Variants of a nanobody designed against RutF

The target is the bacterial FMN reductase (NADH) RutF.

Target sequence: MRLQTEFRNAMAKMGSAVSVITTDGPAGKYGFTASAVCSVTDQPPTLLVCMNRNSFANPHFKLNGTLCVNVLSGNHRDLSGIFASATLRSEQRFIHDSWQVLASGAPVLNSAIANFDCTIHEFHEVGSHTVFYCQVQAVRISESTCGLIYFNRRYHDLDG

Starting nanobody, numbered sequentially along the chain: DVQLVESGGGLVQAGGSLRLSCAASGFTIGDYNMYWGRQAPGKGREWVSGIVARSDDTAYASSVKGRFTISRDNAKNTLYLQMNNLKPEDTALYYCAKDQNGGVIFTPRGQQDYWGQGTQVTVSS

Co-folded model of the target and the binder:
Amino acid sequence: MRLQTEFRNAMAKMGSAVSVITTDGPAGKYGFTASAVCSVTDQPPTLLVCMNRNSFANPHFKLNGTLCVNVLSGNHRDLSGIFASATLRSEQRFIHDSWQVLASGAPVLNSAIANFDCTIHEFHEVGSHTVFYCQVQAVRISESTCGLIYFNRRYHDLDG
Amino acid sequence: DVQLVESGGGLVQAGGSLRLSCAASGFTIGDYNMYWGRQAPGKGREWVSGIVARSDDTAYASSVKGRFTISRDNAKNTLYLQMNNLKPEDTALYYCAKDQNGGVIFTPRGQQDYWGQGTQVTVSS
Repeated sequence: MRLQTEFRNAMAKMGSAVSVITTDGPAGKYGFTASAVCSVTDQPPTLLVCMNRNSFANPHFKLNGTLCVNVLSGNHRDLSGIFASATLRSEQRFIHDSWQVLASGAPVLNSAIANFDCTIHEFHEVGSHTVFYCQVQAVRISESTCGLIYFNRRYHDLDG
Repeated sequence: DVQLVESGGGLVQAGGSLRLSCAASGFTIGDYNMYWGRQAPGKGREWVSGIVARSDDTAYASSVKGRFTISRDNAKNTLYLQMNNLKPEDTALYYCAKDQNGGVIFTPRGQQDYWGQGTQVTVSS
């Protein structure tokens, strides 16, 4: 078995929260489903997001310079699929829920269990992916304790 | 003094080609996200294409993808838009813009983008 395949199989065992990553600005409104989000530091509050360079939306994020991490709940399985779809136009993805704007201009999902509204401070290319280093400008936290986890290539609800 | 001067517009038949230029001064063009926009008569401004600061990454509006190509020449401090297979609906005032959100350090929102005066493109059927 090739190392690349072994790597993907092993990574499938690391349970991860599922988020929708969104942007808006001069280059337009876009979003995608991701689990590659990680806290970096809180001085200042900084996270990273990994995005496939071949994604249609990748340069739009770079040109806008902003993003929001919208952490999904167990009720968002359909929304997760919509923002992962290869066939839906960007505008069609956003009609399925309610959004607002906080500090950066990026769309903020009202129904998310948490939102990290960010500016993209810098980014680096690593193989097939861009790593965005994002400084958090505003945060929302829901009372909901039902998270959505991707583990073993399936969605799982996680009750807190 | 940031200045952007567009040129290369004109009248062209459908199916034809034009190359727009945007001469920049007062800043180094490669250090900022740059884009082309257009405004058709009686319509709002439409983002057309952008090029990422310090990179060759480019993006296009779906209406122009495959027909238009954005590029820049850092030595001449000039942005270009090659427009092929032009259609009557491409008729608009085309302008280039410097984005405040380029580079490594985020520029706070509230500062205006810089735009040129524009160059007219008219595509006859």

Nothing here comes from a binding experiment; structures and outcomes alike are computed predictions.

The first round combines A59L and F106N, and predicted affinity goes down. In the starting nanobody, Ala59 of CDR2 rests against the target's helical Pro59 and His60, while Phe106 of CDR3 lies on the target's strand residue Thr119. The variant cannot be placed reliably on RutF, and neither change can be blamed separately. The starting design remains the parent sequence, the best so far and the basis for the next round.

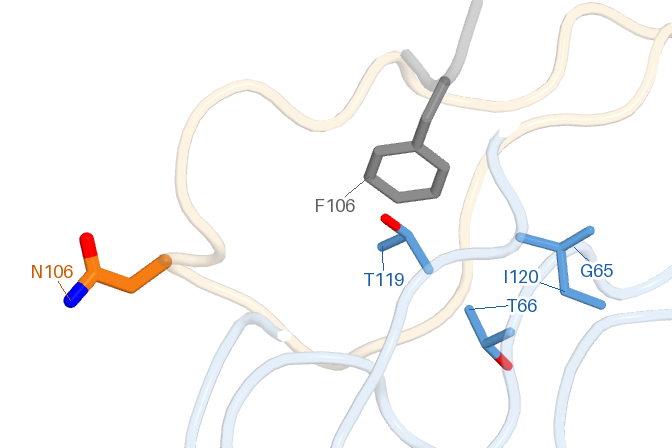
F106N near target Gly65, Thr66, Thr119 and Ile120, with the old side chain gray, the new one orange and target residues blue. In every panel, a dashed line is a polar contact in that particular model; some don't hold up in repeat predictions, and the text doesn't count them.

The predicted consequence of N33L with T58L is weakened binding. Asn33 in CDR1 hydrogen-bonds to the backbone of target Lys62 and leans on target Leu63, whereas Thr58 in CDR2 only grazes target Pro59. A leucine side chain cannot make that hydrogen bond, which may contribute, though the pair yields no dependable complex to inspect.

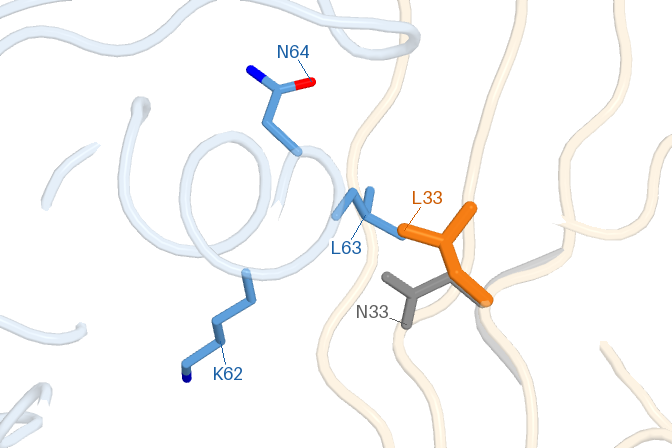
N33L overlaid on the parent pose beside target Lys62, Leu63 and Asn64.

Introduce I51D and what you get is a decline in modelled binding. Ile51 in CDR2 hardly reaches target Leu63, so there is little direct contact to lose. This position usually faces into a nanobody's own core, and a charge there could unsettle the loop, but the variant's placement is too uncertain to tell.

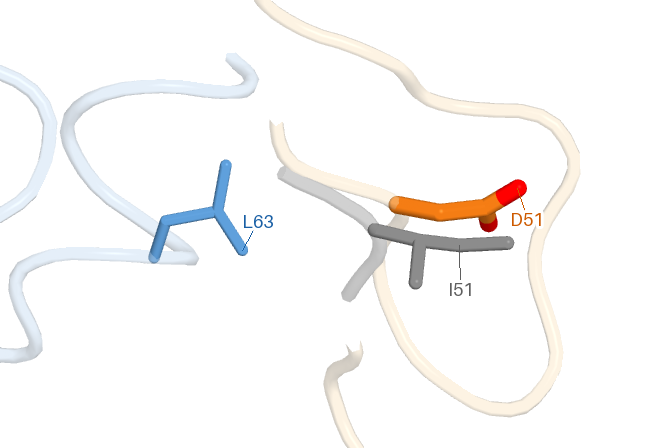
I51D next to target Leu63.

The A59I variant is predicted to bind the target less strongly than the parent sequence. The methyl group of binder Ala59 fits against target Pro59 and His60, and with isoleucine no convincing binding mode emerges. Since this change comes alone, it suggests that the helix sits too close to welcome a larger side chain.

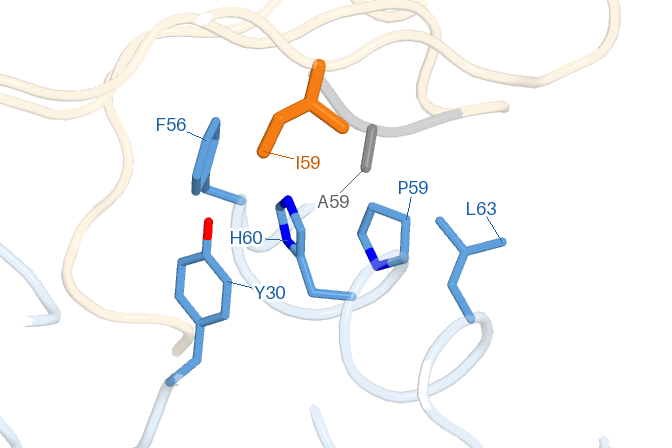
A59I among target Phe56, Pro59, His60 and Leu63.

The binder with I51G and F106D is a weaker predicted hit than the parent sequence. Glycine removes a side chain that skims target Leu63 and probably supports CDR2, while aspartate puts a charge where the binder's phenyl ring met target Thr119. Either could be costly, and there is no trustworthy structure to help separate them.

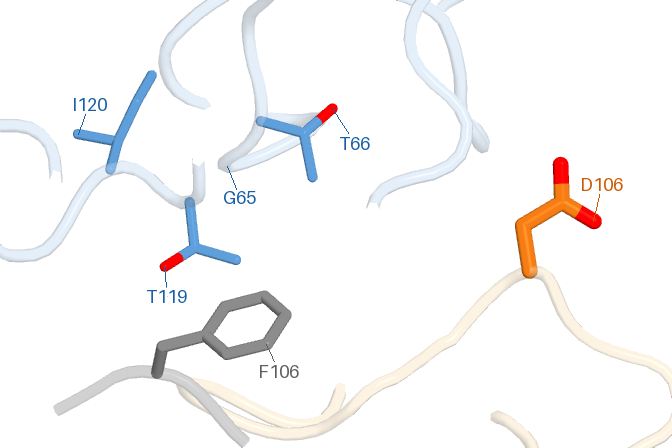
F106D overlaid on the parent pose near target Gly65, Thr66, Thr119 and Ile120.

Set the I105R variant against the parent sequence, and the variant is predicted to bind tighter. Ile105 in CDR3 has no consistent partner on the target. Arginine lies against target Pro26 and hydrogen-bonds to the backbone of target Asn64. Its long stem and polar tip plausibly suit a surface offering both a proline ring and exposed backbone. I105R joins the parent sequence.

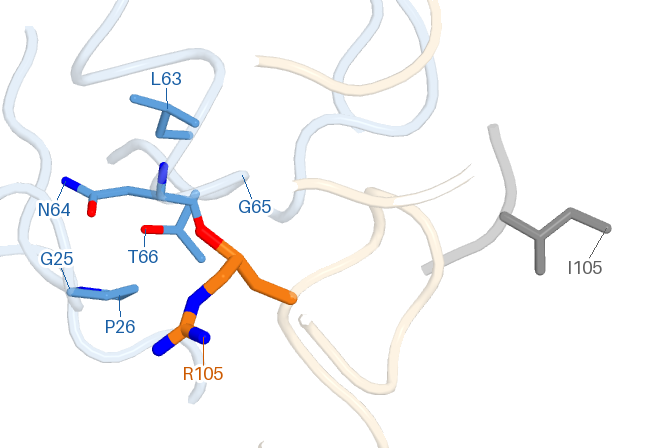
I105R in the variant's pose, with target Pro26, Leu63, Asn64 and Gly65.

Predicted affinity for the G50Y variant drops sharply. Gly50 in CDR2 just brushes target Leu63, and with tyrosine the nanobody finds no well-defined position on RutF. The likely trouble is space: a glycine with little contact can still matter because it lets the target come close.

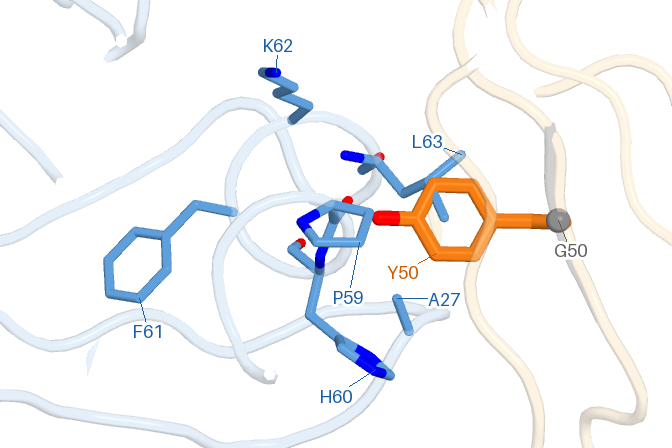
G50Y overlaid on the parent pose near target Ala27, Pro59, His60 and Leu63.

The computed consequence of R105G is weakened binding. The binder gives up arginine's contact with target Pro26 and its hydrogen bond to target Asn64, and Gly105 instead makes a main-chain hydrogen bond with the backbone of target Ile120. That appears to be a poor exchange, perhaps also because glycine loosens CDR3. Arg105 stays.

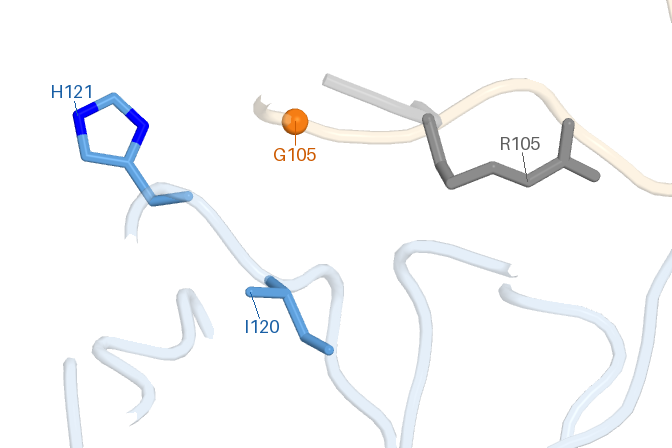
R105G in the variant's pose beside target Ile120 and His121.

Introduce D57Y and F106N together and you get a steep decline in predicted binding. Asp57 in CDR2 forms a salt bridge with target Lys62, although it also sits near the like-charged target Glu125. Tyrosine would remove both the attraction and the repulsion, while asparagine replaces the binder's ring on target Thr119. Losing the salt bridge is a reasonable suspect, but the changes are not separated and the variant's pose is unreliable.

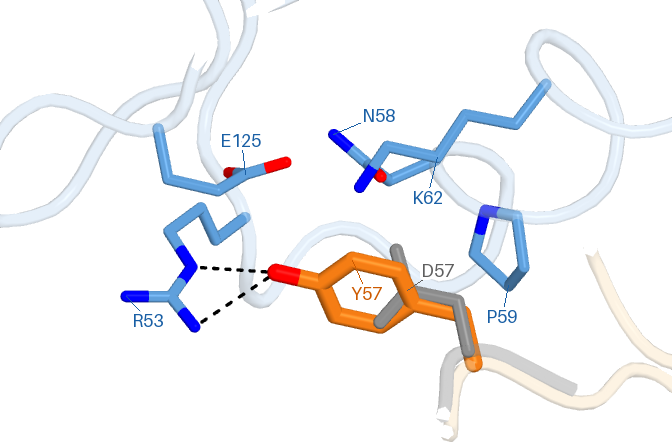
D57Y among target Arg53, Pro59, Lys62 and Glu125.

It seems from the prediction that the variant with Y35A and G103L binds about as strongly as the parent sequence. Tyr35 in CDR1 touches target Pro26 and Leu63 and hydrogen-bonds to the latter's backbone, and Gly103 in CDR3 skims target Gly65. Neither replacement holds a steady contact, so the contacts do not explain why losing the tyrosine is tolerated. Neither change is kept.

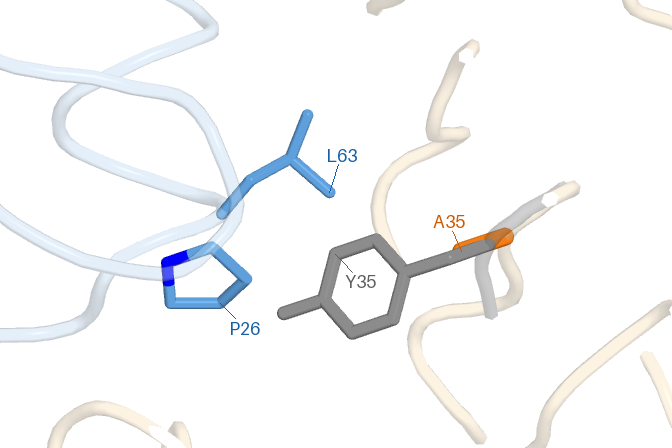
Y35A beside target Pro26 and Leu63.

The binder with F106Y is predicted to be a comparable hit to the parent sequence. With the added hydroxyl, the ring no longer stays on target Thr119, and binder Tyr35 also loses touch with target Pro26. Those contacts may therefore contribute little in this setting. The parent sequence keeps Phe106.

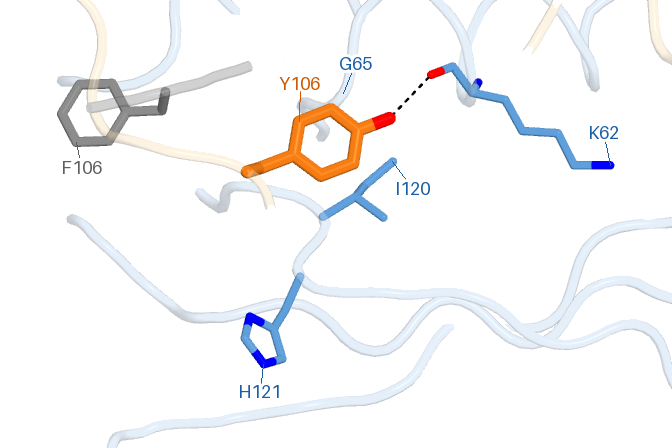
F106Y in the variant's pose, with target Lys62, Gly65, Ile120 and His121.

So, Y35N with G50V versus the parent sequence: the variant is computed to bind far more weakly. The binder loses the ring that meets target Pro26 and Leu63, gains a branched side chain close to that same leucine, and no longer settles into a clear pose. Since removing Tyr35 was tolerated alongside G103L, and G50Y alone was very costly, crowding at binder position 50 is the likelier cause.

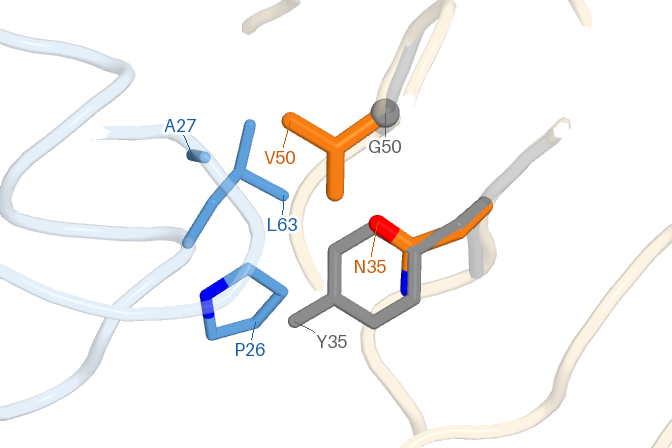
Y35N and G50V overlaid on the parent pose near target Pro26, Ala27 and Leu63.

Predicted affinity for the R105V variant goes down a long way. Valine has neither arginine's reach toward target Pro26 nor a side-chain donor for the backbone of target Asn64, and the modelled complex becomes uncertain. Together with the original isoleucine, this suggests that nonpolar, beta-branched residues suit this part of CDR3 poorly.

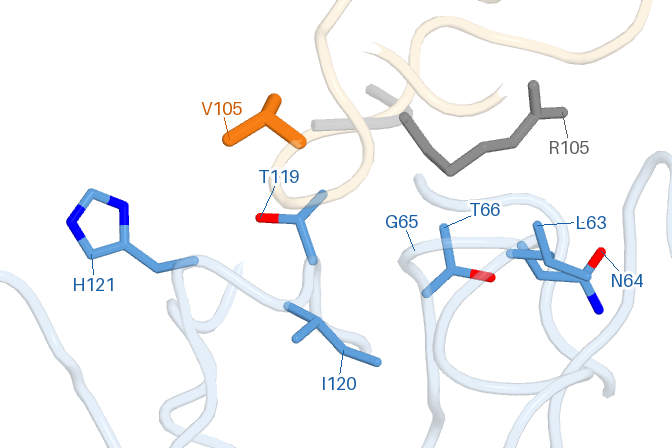
R105V overlaid on the parent pose near target Asn64, Gly65, Thr119 and His121.

The predicted consequence of D99V with D113L is greatly strengthened binding. Both positions are in CDR3, where Asp99 only grazes target Leu63 and Asp113 has no regular target partner. Neither new side chain makes a steady contact, but the pose shifts, and binder Gln111 now rests on target Asn64 and hydrogen-bonds to its backbone. The benefit looks indirect, perhaps from reshaping the loop or from no longer holding carboxylates near a largely uncharged patch. Both changes enter the parent sequence, with their separate shares unknown.

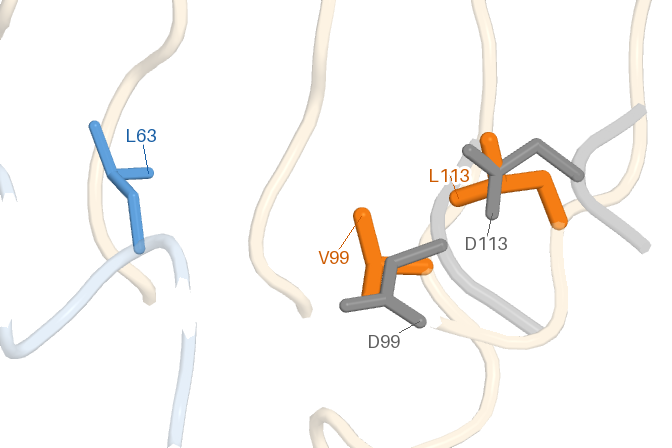
D99V and D113L, shown with target Leu63.

Introduce A59L and F106L and what you get is a large decline in expected binding. Binder Leu59 keeps alanine's contacts with target Pro59 and His60 and adds Leu63. Binder Leu106 stays on target Thr119 but trades Gln137 for Ala103 and Ser104. Elsewhere, binder Gly110 gains a backbone hydrogen bond with target Ser104, while framework Lys65 comes off target Phe56. The contacts alone do not account for the loss, though bulk at binder position 59 would fit the A59I result.

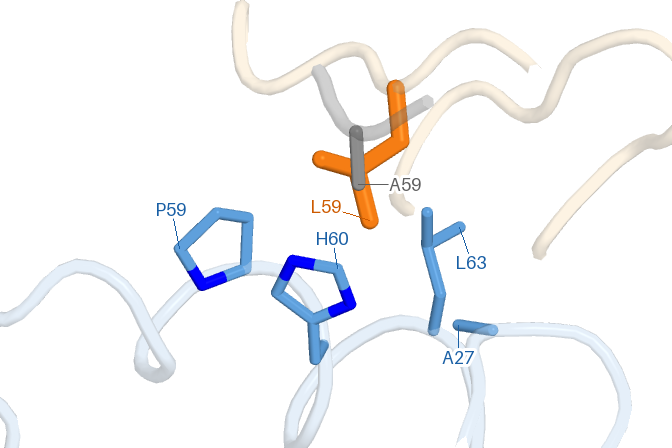
A59L among target Ala27, Pro59, His60 and Leu63.

The variant with Y35L and A59F is modelled as binding much less strongly than the parent sequence. Leucine cannot reproduce the hydrogen bond from binder Tyr35 to the backbone of target Leu63, and phenylalanine puts a whole ring where a methyl group met target Pro59 and His60. No credible pose results. Crowding against the helix is again the natural reading, although this pair cannot establish it.

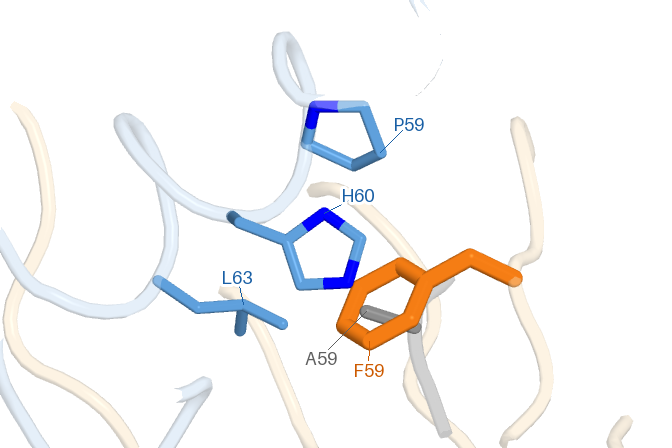
A59F beside target Pro59, His60 and Leu63.

The binder with V99A and F106A is a far stronger predicted hit than the parent sequence. Binder position 99 still has no steady target contact, while Ala106 sits on target Gly65 in place of phenylalanine's partners, Thr119 and Gln137. Binder Val104 now meets target Lys62 and Phe123, and framework Trp47 regains target His60, although binder Gln111 loses its hydrogen bond to target Asn64. Smaller side chains may let CDR3 settle more snugly. The credit belongs to the pair, and both are carried forward.

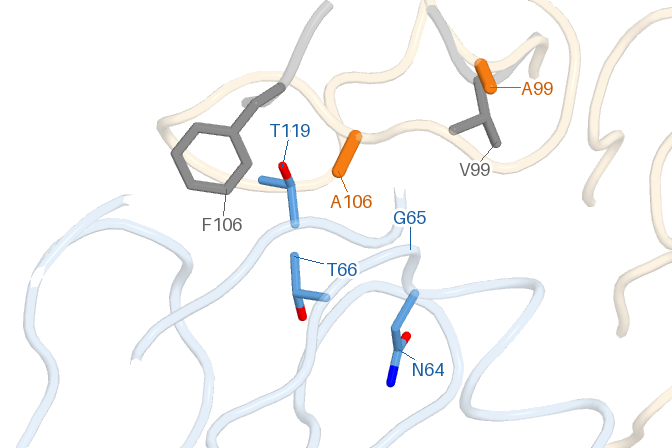
V99A and F106A in the variant's pose, with target Asn64, Gly65, Thr66 and Thr119.

Compare the R105S variant with the parent sequence, and they are predicted to bind about the same. By now binder Arg105 has changed partners, lying against target His121 and hydrogen-bonding to it. Serine instead bonds to the backbone of target Ile120, so one polar contact with this strand apparently substitutes for another. The parent sequence retains arginine.

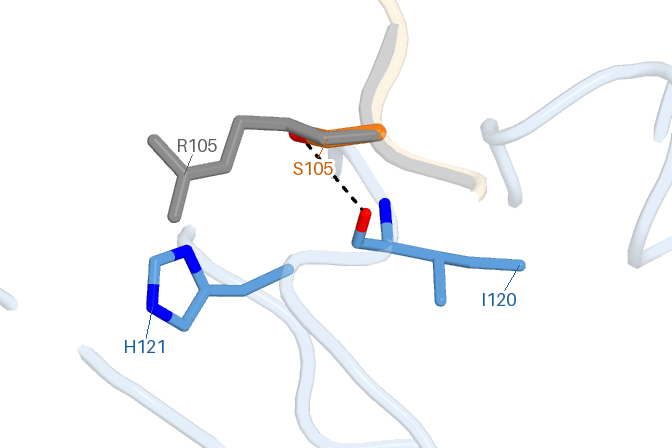
R105S beside target Ile120 and His121.

The best design overall carries D99A, I105R, F106A and D113L relative to the start. It is predicted to bind far better than the starting nanobody, and its interface is modelled with confidence.

Final sequence: DVQLVESGGGLVQAGGSLRLSCAASGFTIGDYNMYWGRQAPGKGREWVSGIVARSDDTAYASSVKGRFTISRDNAKNTLYLQMNNLKPEDTALYYCAKAQNGGVRATPRGQQLYWGQGTQVTVSS

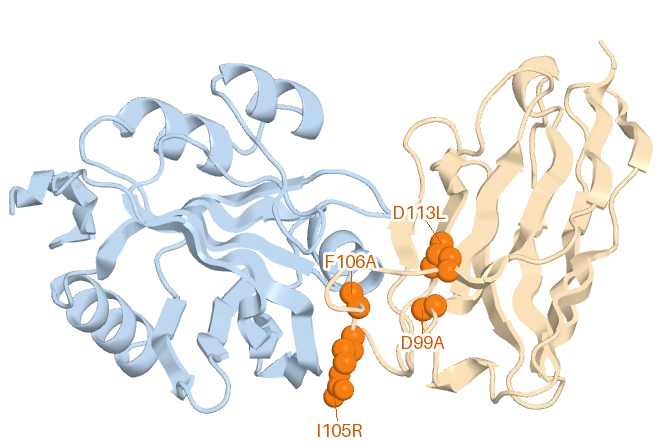
The whole final complex, with RutF pale blue, the nanobody pale orange and the side chains that differ from the start as orange spheres.

The predictions favor a binder that fits closely around the target's helical stretch from Pro59 to Asn64 and the nearby Pro26 loop. Binder Tyr35, Trp47 and Leu113 offer aromatic or aliphatic surface to target Pro26, while binder Val52 and Val104 cover target Lys62 and Phe123. Hydrogen-bond donors at binder Asn33, Tyr35 and Gln111 engage the target backbone at Lys62 and Leu63, though the tyrosine was dispensable in one pairing. The acidic binder Asp57 pairs with target Arg53 and Lys62.

In CDR3, the predictions favor a hydrogen-bonding side chain at 105, either arginine or, in the final background, serine. They also favor uncharged residues at 99 and 113, and alanine at 99 and 106, each preference seen only as a pair. They favor keeping binder Gly50 and Ala59 small and Ile51 hydrophobic. The things to avoid in the binder are bulk at 50 or 59, aspartate at 51, and glycine or a beta-branched nonpolar residue at 105.